# Interface Variants of a Minibinder Against a Bacillota Phage Protein

## The target surface

The surface covered by the binder combines one face of a helix with a neighboring set of strands. It is largely greasy and aromatic, with charged residues spread among the nonpolar ones. The target is a phage protein from Bacillota, and the sequence used may be a single domain of it.

Target sequence: MIKINSIELPALTDYIVSIMDISKAERNANGTVIIERIATKRKIELAFGLLTREQLSQVLNLVAPVFFTVEYVDPQDNAIKTGTFYCGDRSAGGLRYKNGRMSWKGIKFNLIER

Starting minibinder, 64 residues: FSEEEKEEVLKEAREFAEWAADMLRKNGFRATAVLKSDVEESDDELFINVELRWTNEKAEKALQ

Computed backbone of the complex, before any changes:
């Protein structure tokens, strides 16, 4: 379950929460790897099922603000977490026509912590 | 599906894809929608491969 500004995303089929550590890895004089953490940020990768025109409109309107509040259950520890995110670049997809209806298939994008 | 039906579906797909890109542009994204295939038939459905791409330009500026 994931919500943007307290509104649940429609037709979400999967999401993955990951940590983006910005780090620098070097070896010291002894050959030991030294890892210097510069920043830690969360990323939520969203994958949607079939989206009607209305549902796609809802999704796009929810991520339209520059920044927004995301509430989600982190699958790694089953805990409710919140944060400020923005919509990442890119998507892919296609259009499926069946039973007189056209829907988006394969919409995916990321939410990136501020 | 008849060839006439496929042609009508392709026209609707083009309109839908452009609508999605326009919606993104209205909300401050740089966006494009390009149909990457003809109508593909499988079972009782048709599929059109579409590349909908966007860049969140507002967020890029705000993070600078």
């Amino acid at each position: 379950m994931i919500k943007i500004n307290s509104i649940e995303l429609p037709a979400l089929t999967d999401y993955i929460v990951s940590i983006m550590d910005i780090s620098k890895a070097e070896r010291n004089a002894n050959g030991t790897v030294i890892i210097e953490r510069i920043a830690t940020k969360r990323k939520i990768e969203l994958a949607f099922g079939l989206l009607t025109r209305e549902q796609l409109s809802q999704v796009l309107n929810l991520v339209a603000p520059v920044f927004f509040t995301v509430e989600y259950v982190d699958p790694q520890d089953n805990a409710i977490k919140t944060g400020t995110f923005y919509c990442g670049d890119r998507s892919a997809g296609g259009l499926r026509y069946k039973n007189g209806r056209m829907s988006w298939k394969g919409i995916k994008f990321n939410l990136i912590e501020r | 599906f008849s060839e006439e039906e496929k042609e009508e579906v392709l026209k609707e797909a083009r309109e839908f894809a452009e609508w999605a890109a326009d919606m993104l542009r209205k909300n401050g994204f740089r966006a494009t929608a390009v149909l990457k295939s003809d109508v593909e038939e499988s079972d009782d459905e048709l599929f059109i491969n579409v590349e909908l791409r966007w860049t969140n330009e507002k967020a890029e500026k705000a993070l600078q």

On the target, the helix offers Leu56, Ser57, Leu60 and Ala64, while the strands offer Leu95, Tyr97, Met102, Trp104 and Phe109. Basic residues (Arg53, Arg90, Arg96, Lys98, Lys105) and the acidic Asp89 lie among them. The binder meets this surface with helix 1, strand 3 and the short helix 2. Structures and binding outcomes here are all computed; nothing was measured.

## Helix 1 and the middle of strand 3

The first variant carries A17L, in the middle of binder helix 1. It underperforms the starting design in silico, so the start remains the running best. Ala17 only grazes target Leu95 and Trp104, whereas Leu17 rests firmly on Trp104. The added contact brings no predicted gain, perhaps because the larger side chain is hard to fit between helix and target.

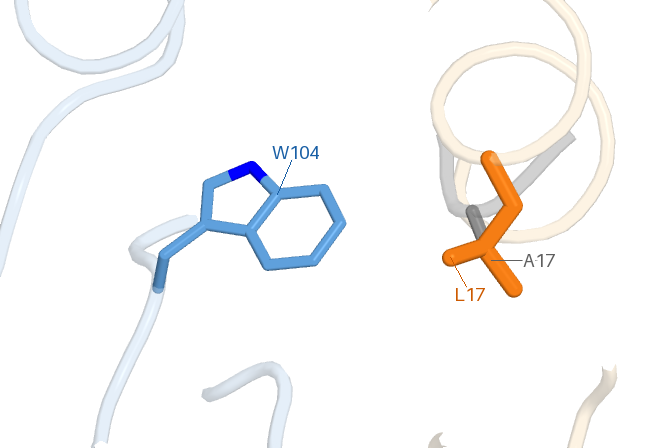
Close-up of A17L with target Trp104; the old side chain is gray, the new one orange and the target blue. Throughout, dashed lines are the polar contacts of just the one model drawn; the text goes by what most predictions agree on, which may be fewer bonds.

L46T/F47L/V50L changes three neighbors on binder strand 3. Predicted binding is reduced, and the running best stands. Thr46 keeps its backbone pairing with target Tyr97 but loses the side-chain contact. Leu47 retains only Arg96 of the four target residues Phe47 touched. Leu50 still meets Gly94, Leu95 and Trp104, yet the backbone hydrogen bond with Gly93 is gone. Poorer contact along the strand may explain the drop, though the three effects cannot be separated.

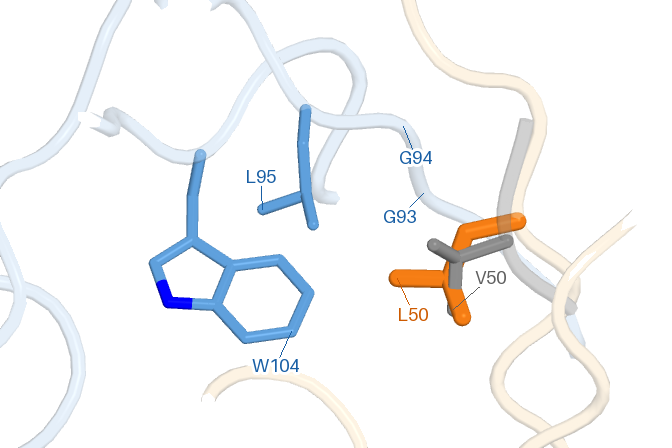
Close-up of V50L with target Gly93, Gly94, Leu95 and Trp104.

E12R reverses a charge on binder helix 1. Predicted binding is essentially unchanged, and the replacement is not carried forward. Glu12 and Arg12 both lie against target Met102. Since Met102 is uncharged, the sign of the charge opposite it may matter little.

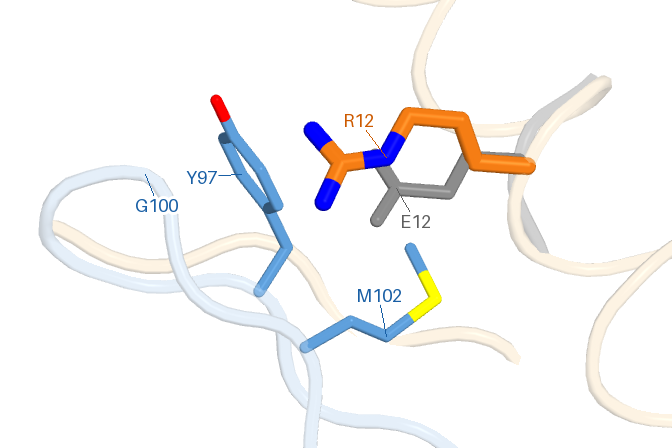
Close-up of E12R with target Tyr97, Gly100 and Met102.

A17E/A62T pairs a helix 1 replacement with one on helix 2. The variant scores below the running best, which is kept. Glu17 now contacts target Trp104, and Thr62 adds Val66 to the Phe67 contact that Ala62 already made. Elsewhere, binder Trp19 loses target Leu56. An acidic group beside the greasy Trp104 is a plausible cost, but the pair does not show which replacement matters.

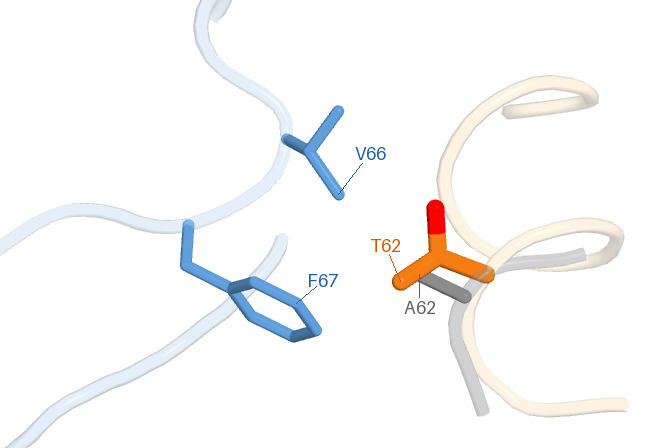
Close-up of A62T with target Val66 and Phe67.

## Strand 3 and its flanks

M23H/I48Y/W54Y touches helix 1 and two strand 3 positions. It is expected to reduce affinity, and the running best does not change. His23 trades target Ser57 for Leu60 and a hydrogen bond to Asn61, while Tyr48 keeps the backbone pairing with Leu95. Tyr54 holds most of the surface Trp54 covered, adds Ser91, and exchanges a side-chain hydrogen bond to the Gly88 backbone for one to the Arg90 backbone. Binder Asn56 loses its backbone hydrogen bond to Asp89. These mixed changes do not clearly account for the result.

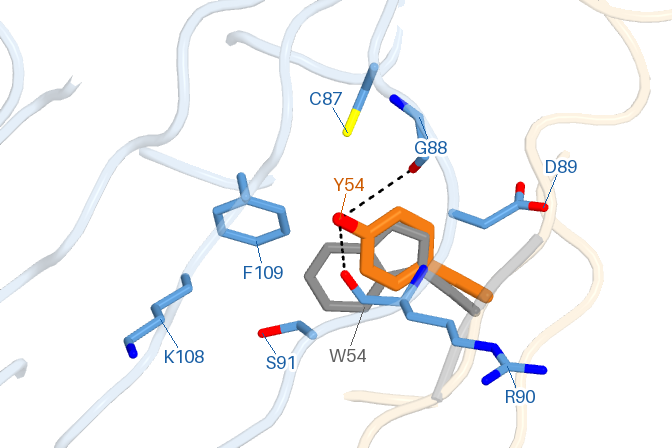
Close-up of W54Y with target Cys87, Gly88, Asp89, Arg90, Ser91, Lys108 and Phe109.

V50D/N56K alters the center of strand 3 and the loop after it. The variant underperforms in silico and is set aside. Val50 pairs with the backbone of target Gly93 and lies against Gly94, Leu95 and Trp104; Asp50 merely skirts all four. Lys56 gives up both hydrogen bonds of Asn56, to Cys87 and Asp89, for contacts with Tyr86, Cys87 and Gly88. A charged group facing Leu95 and Trp104 probably hurts, although the loop replacement may contribute too.

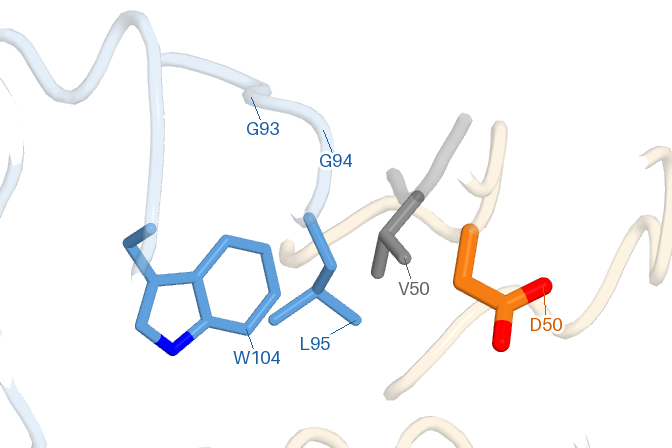
Close-up of V50D with target Gly93, Gly94, Leu95 and Trp104.

A17F places an aromatic ring in the middle of helix 1. It is predicted to diminish binding, leaving the running best in place. Phe17 lies against target Trp104, but binder Met23 loses Ser57 and binder Val50 loses Gly94. The bulk of the ring may displace neighboring contacts.

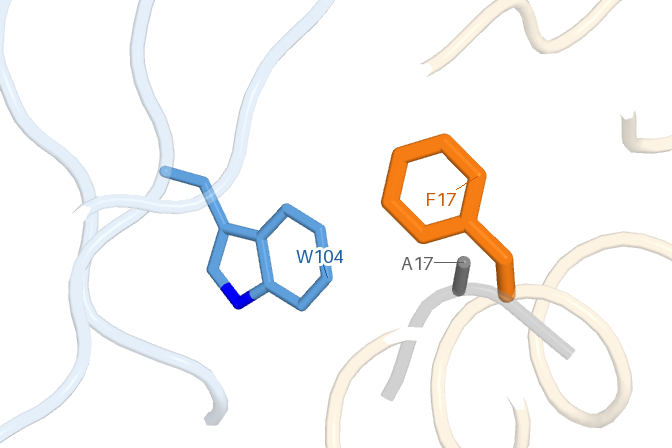
Close-up of A17F with target Trp104.

F1I/E12M/F47V spans the N-terminus, helix 1 and strand 3. Its score is level with the running best, which is retained. Ile1 loses the contact Phe1 made with target Tyr97, while Met12 gains Tyr97 and keeps Met102. Val47 sits only loosely near Leu95 and Lys105, where Phe47 also covered Gly94 and Arg96. Gains at one position may offset losses at another, but the variant cannot confirm this.

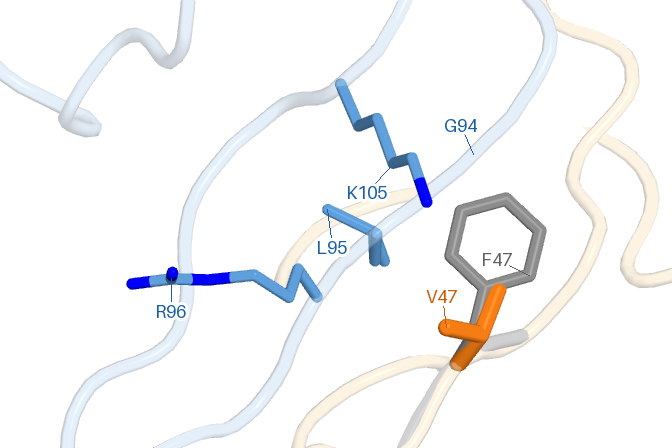
Close-up of F47V with target Gly94, Leu95, Arg96 and Lys105.

## The end of strand 3 and helix 2

D43G/W54M/E60K combines a loop replacement with one on strand 3 and one on helix 2. It outperforms the running best in silico and takes its place. Position 43 has no steady target contact before or after. Met54 keeps Cys87 but gives up the broad contact of Trp54 with Asp89, Arg90 and Phe109, and its backbone pairing moves from Arg90 to Asp89. Glu60 sat close to target Asp89, a like charge; Lys60 removes that clash without forming a steady contact here. Relief of repulsion is a reasonable partial explanation, but the credit cannot be divided.

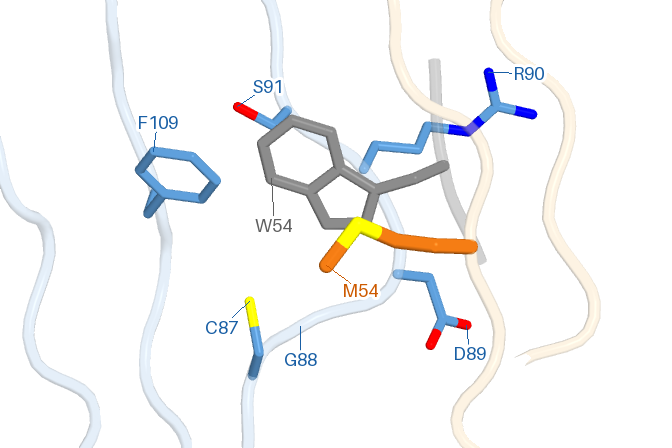
Close-up of W54M with target Cys87, Gly88, Asp89, Arg90, Ser91 and Phe109.

L52R, also on strand 3, is tested on this new background. Predicted binding is reduced, and the replacement is dropped. Leu52 contacts target Leu60 and Ser91 and pairs with the Ser91 backbone; Arg52 loses all of this and lies against Trp104 instead. A long charged side chain seems poorly suited to a mostly nonpolar site.

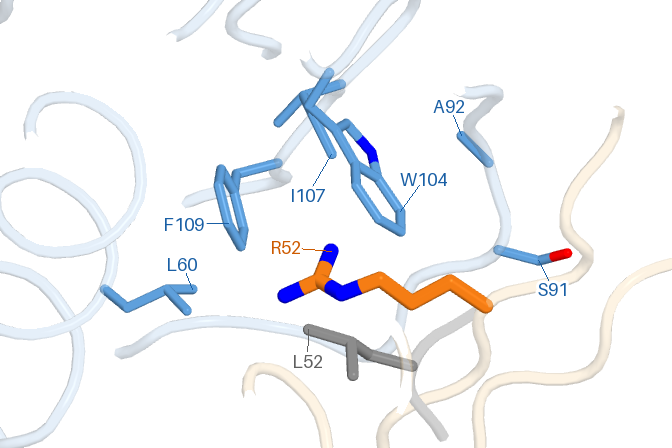
Close-up of L52R with target Leu60, Ser91, Ala92, Trp104, Ile107 and Phe109.

## The end of helix 1 and the strand 3 edge

N27L sits near the end of binder helix 1. It is predicted to boost binding and becomes the running best. Asn27 met only target Ala64, while Leu27 meets both Leu60 and Ala64. Binder Phe16 also regains Leu95 and Met102, though Glu5 loses Tyr97. Swapping a polar side chain for a greasy one suits these nonpolar neighbors, which likely explains the gain.

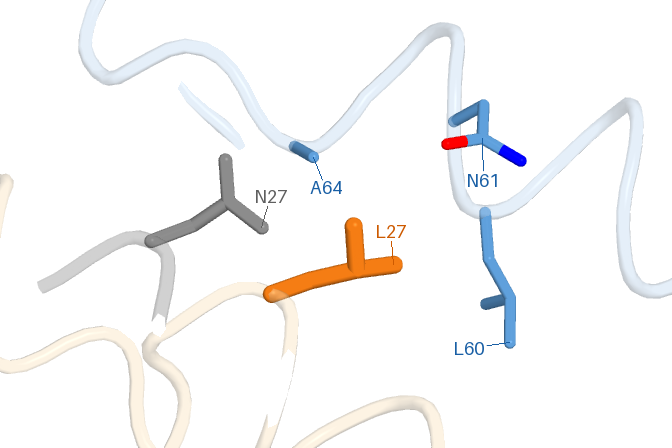
Close-up of N27L with target Leu60, Asn61 and Ala64.

E15Q/L52Y modifies helix 1 and strand 3. The variant scores below the running best and is not kept. Gln15 loses the salt bridge that Glu15 made with target Arg53. Tyr52 touches Ser91, Ala92, Trp104 and Ile107, but the backbone pairing with Ser91 disappears. Losing the charge pair may outweigh the extra aromatic contact, though neither replacement is isolated.

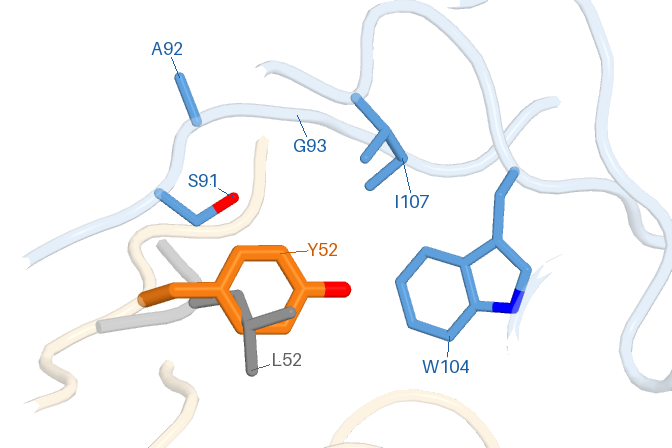
Close-up of L52Y with target Ser91, Ala92, Gly93, Trp104 and Ile107.

M23L/T55I joins a helix 1 replacement to one at the end of strand 3. It is expected to enhance affinity, and both replacements enter the running best. Leu23 touches target Ser57 and Leu60 just as Met23 did, and Ile55 stays against Asp89 as Thr55 did. The contacts therefore do not explain the improvement, nor show which replacement brings it.

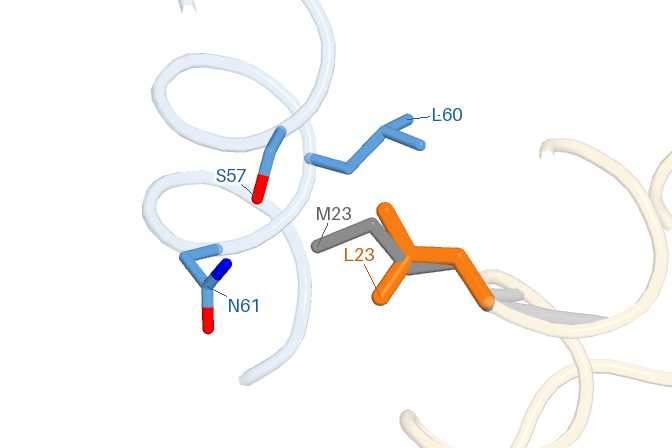
Close-up of M23L with target Ser57, Leu60 and Asn61.

N56H changes the loop between strand 3 and helix 2. Predicted binding falls below that of the running best, so Asn56 stays. The Asn56 side chain hydrogen-bonds to the backbone of target Cys87, and its own backbone bonds to Asp89. His56 loses both, bonding instead to the backbone of Ala64 and lying against Val66. The new hydrogen bond apparently does not compensate for the two that vanish.

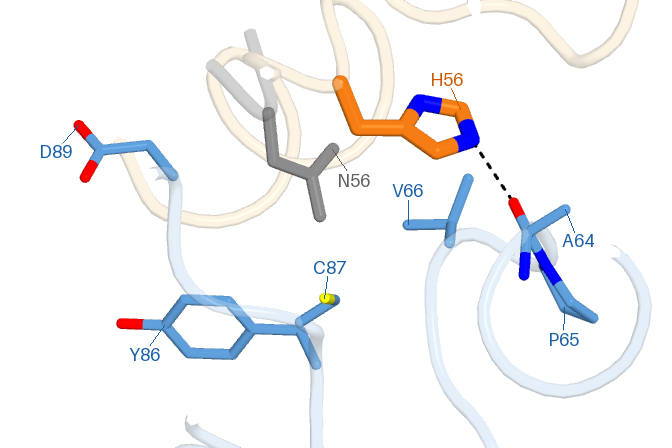
Close-up of N56H with target Ala64, Pro65, Val66, Tyr86, Cys87 and Asp89.

## Helix 2, strand 3 and helix 1

L63V trims a side chain near the end of helix 2. The prediction barely moves, and the running best is retained. Leu63 and Val63 both lie against target Phe67 and Tyr86, so either greasy side chain appears to serve.

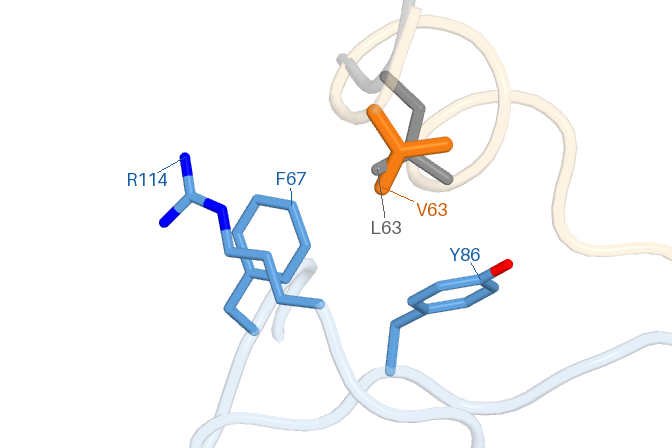
Close-up of L63V with target Phe67, Tyr86 and Arg114.

F47E puts an acid on strand 3. It scores about even with the running best and is not adopted. Phe47 contacts target Arg96 and Lys105; Glu47 forms a salt bridge with Lys105 instead, while binder Val50 loses its backbone pairing with Gly93. Attraction between opposite charges may make up for the lost aromatic contact.

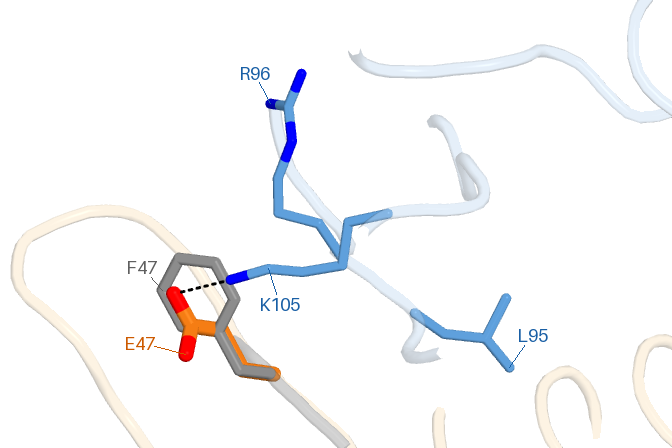
Close-up of F47E with target Leu95, Arg96 and Lys105.

L23V/F47Q/R53E spans helix 1 and strand 3. The variant is predicted to diminish binding, so the running best stands. Val23 keeps target Leu60 but loses Ser57. Gln47 is only loosely near Leu95 and Lys105, and Glu53 is only loosely near Arg90 and Ser91, whereas binder Arg53 rested on Ser91. Thinner contact at all three positions fits the decline, without singling one out.

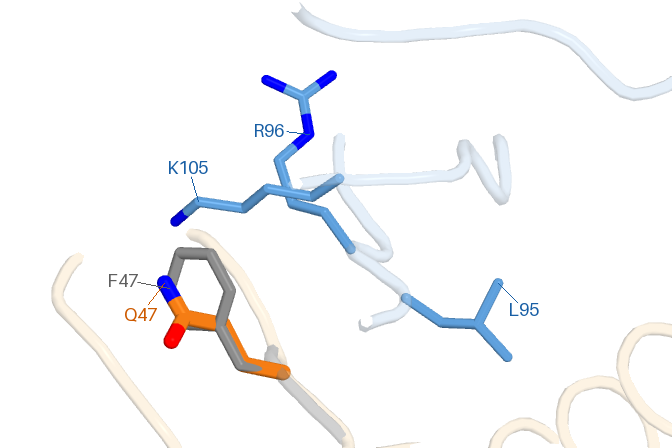
Close-up of F47Q with target Leu95, Arg96 and Lys105.

A20I/L63P changes one residue on each helix. It falls far below the running best in silico, and neither replacement is kept. Ala20 rests on target Trp104, while Ile20 shifts to Leu56 and binder Trp19 loses Ser57. Pro63 gives up Phe67 and Tyr86 for a backbone hydrogen bond to Arg114. Proline is generally a poor fit within a helix, which may add to the loss, but the pair leaves the shares unknown.

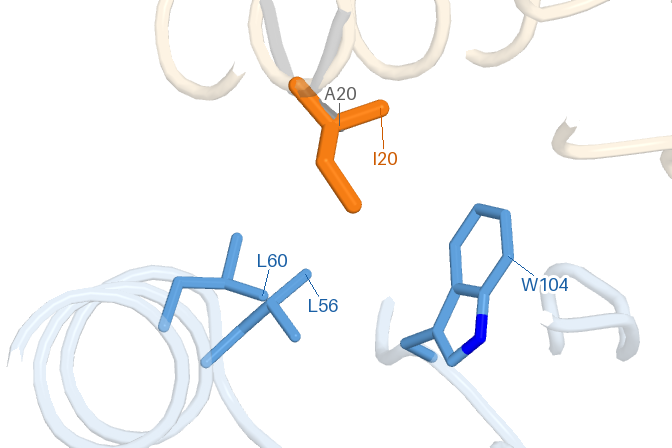
Close-up of A20I with target Leu56, Leu60 and Trp104.

## The final design

The overall best carries M23L/N27L/D43G/W54M/T55I/E60K and is predicted to bind far better than the start.

Final design: FSEEEKEEVLKEAREFAEWAADLLRKLGFRATAVLKSDVEESGDELFINVELRMINEKAKKALQ

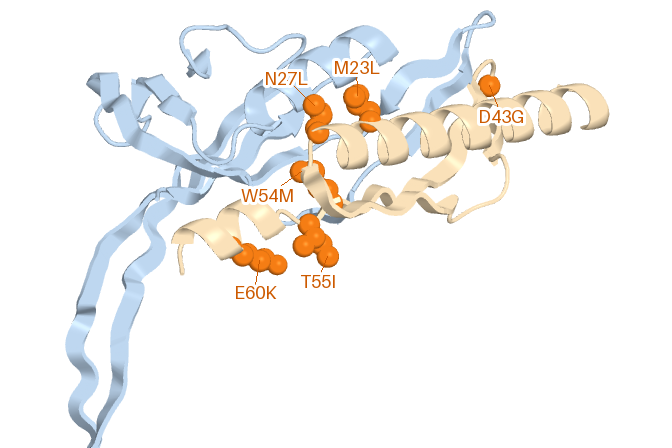
The whole final complex, with the target pale blue, the binder pale orange and the side chains that differ from the start as orange spheres.

In its model, Leu27 reaches target Leu60, Asn61 and Ala64, Met54 lies against Arg90 and Phe109, and Lys60 forms a salt bridge with Asp89.

## What this target wants from a binder

The predictions favor a greasy helix 1 face: Phe16 and Trp19 over the target's Arg53 region, with leucines at 23, 24 and 27 toward Leu60. Leu27 has the clearest support, having been tested alone. Position 17 should stay small, since Leu and Phe each lower the prediction alone and Glu does so in a pair.

On strand 3, Val50 and Leu52 supply nonpolar contact near Trp104 and backbone pairing. Arg at 52 is unfavorable by itself; the evidence against Asp or Leu at 50 and Tyr at 52 comes from combinations. Positions 12 and 47 are more forgiving: Arg12 and Glu47 each leave the prediction unchanged.

Asn56 is worth keeping for its two hydrogen bonds, and position 63 accepts Leu or Val, with proline a likely risk. Near target Asp89, a basic residue at 60 makes better chemical sense than an acidic one, though Lys60, like Met54 and Ile55, improved the prediction only in company. More contact alone is no reliable guide: several variants gain it and still score lower.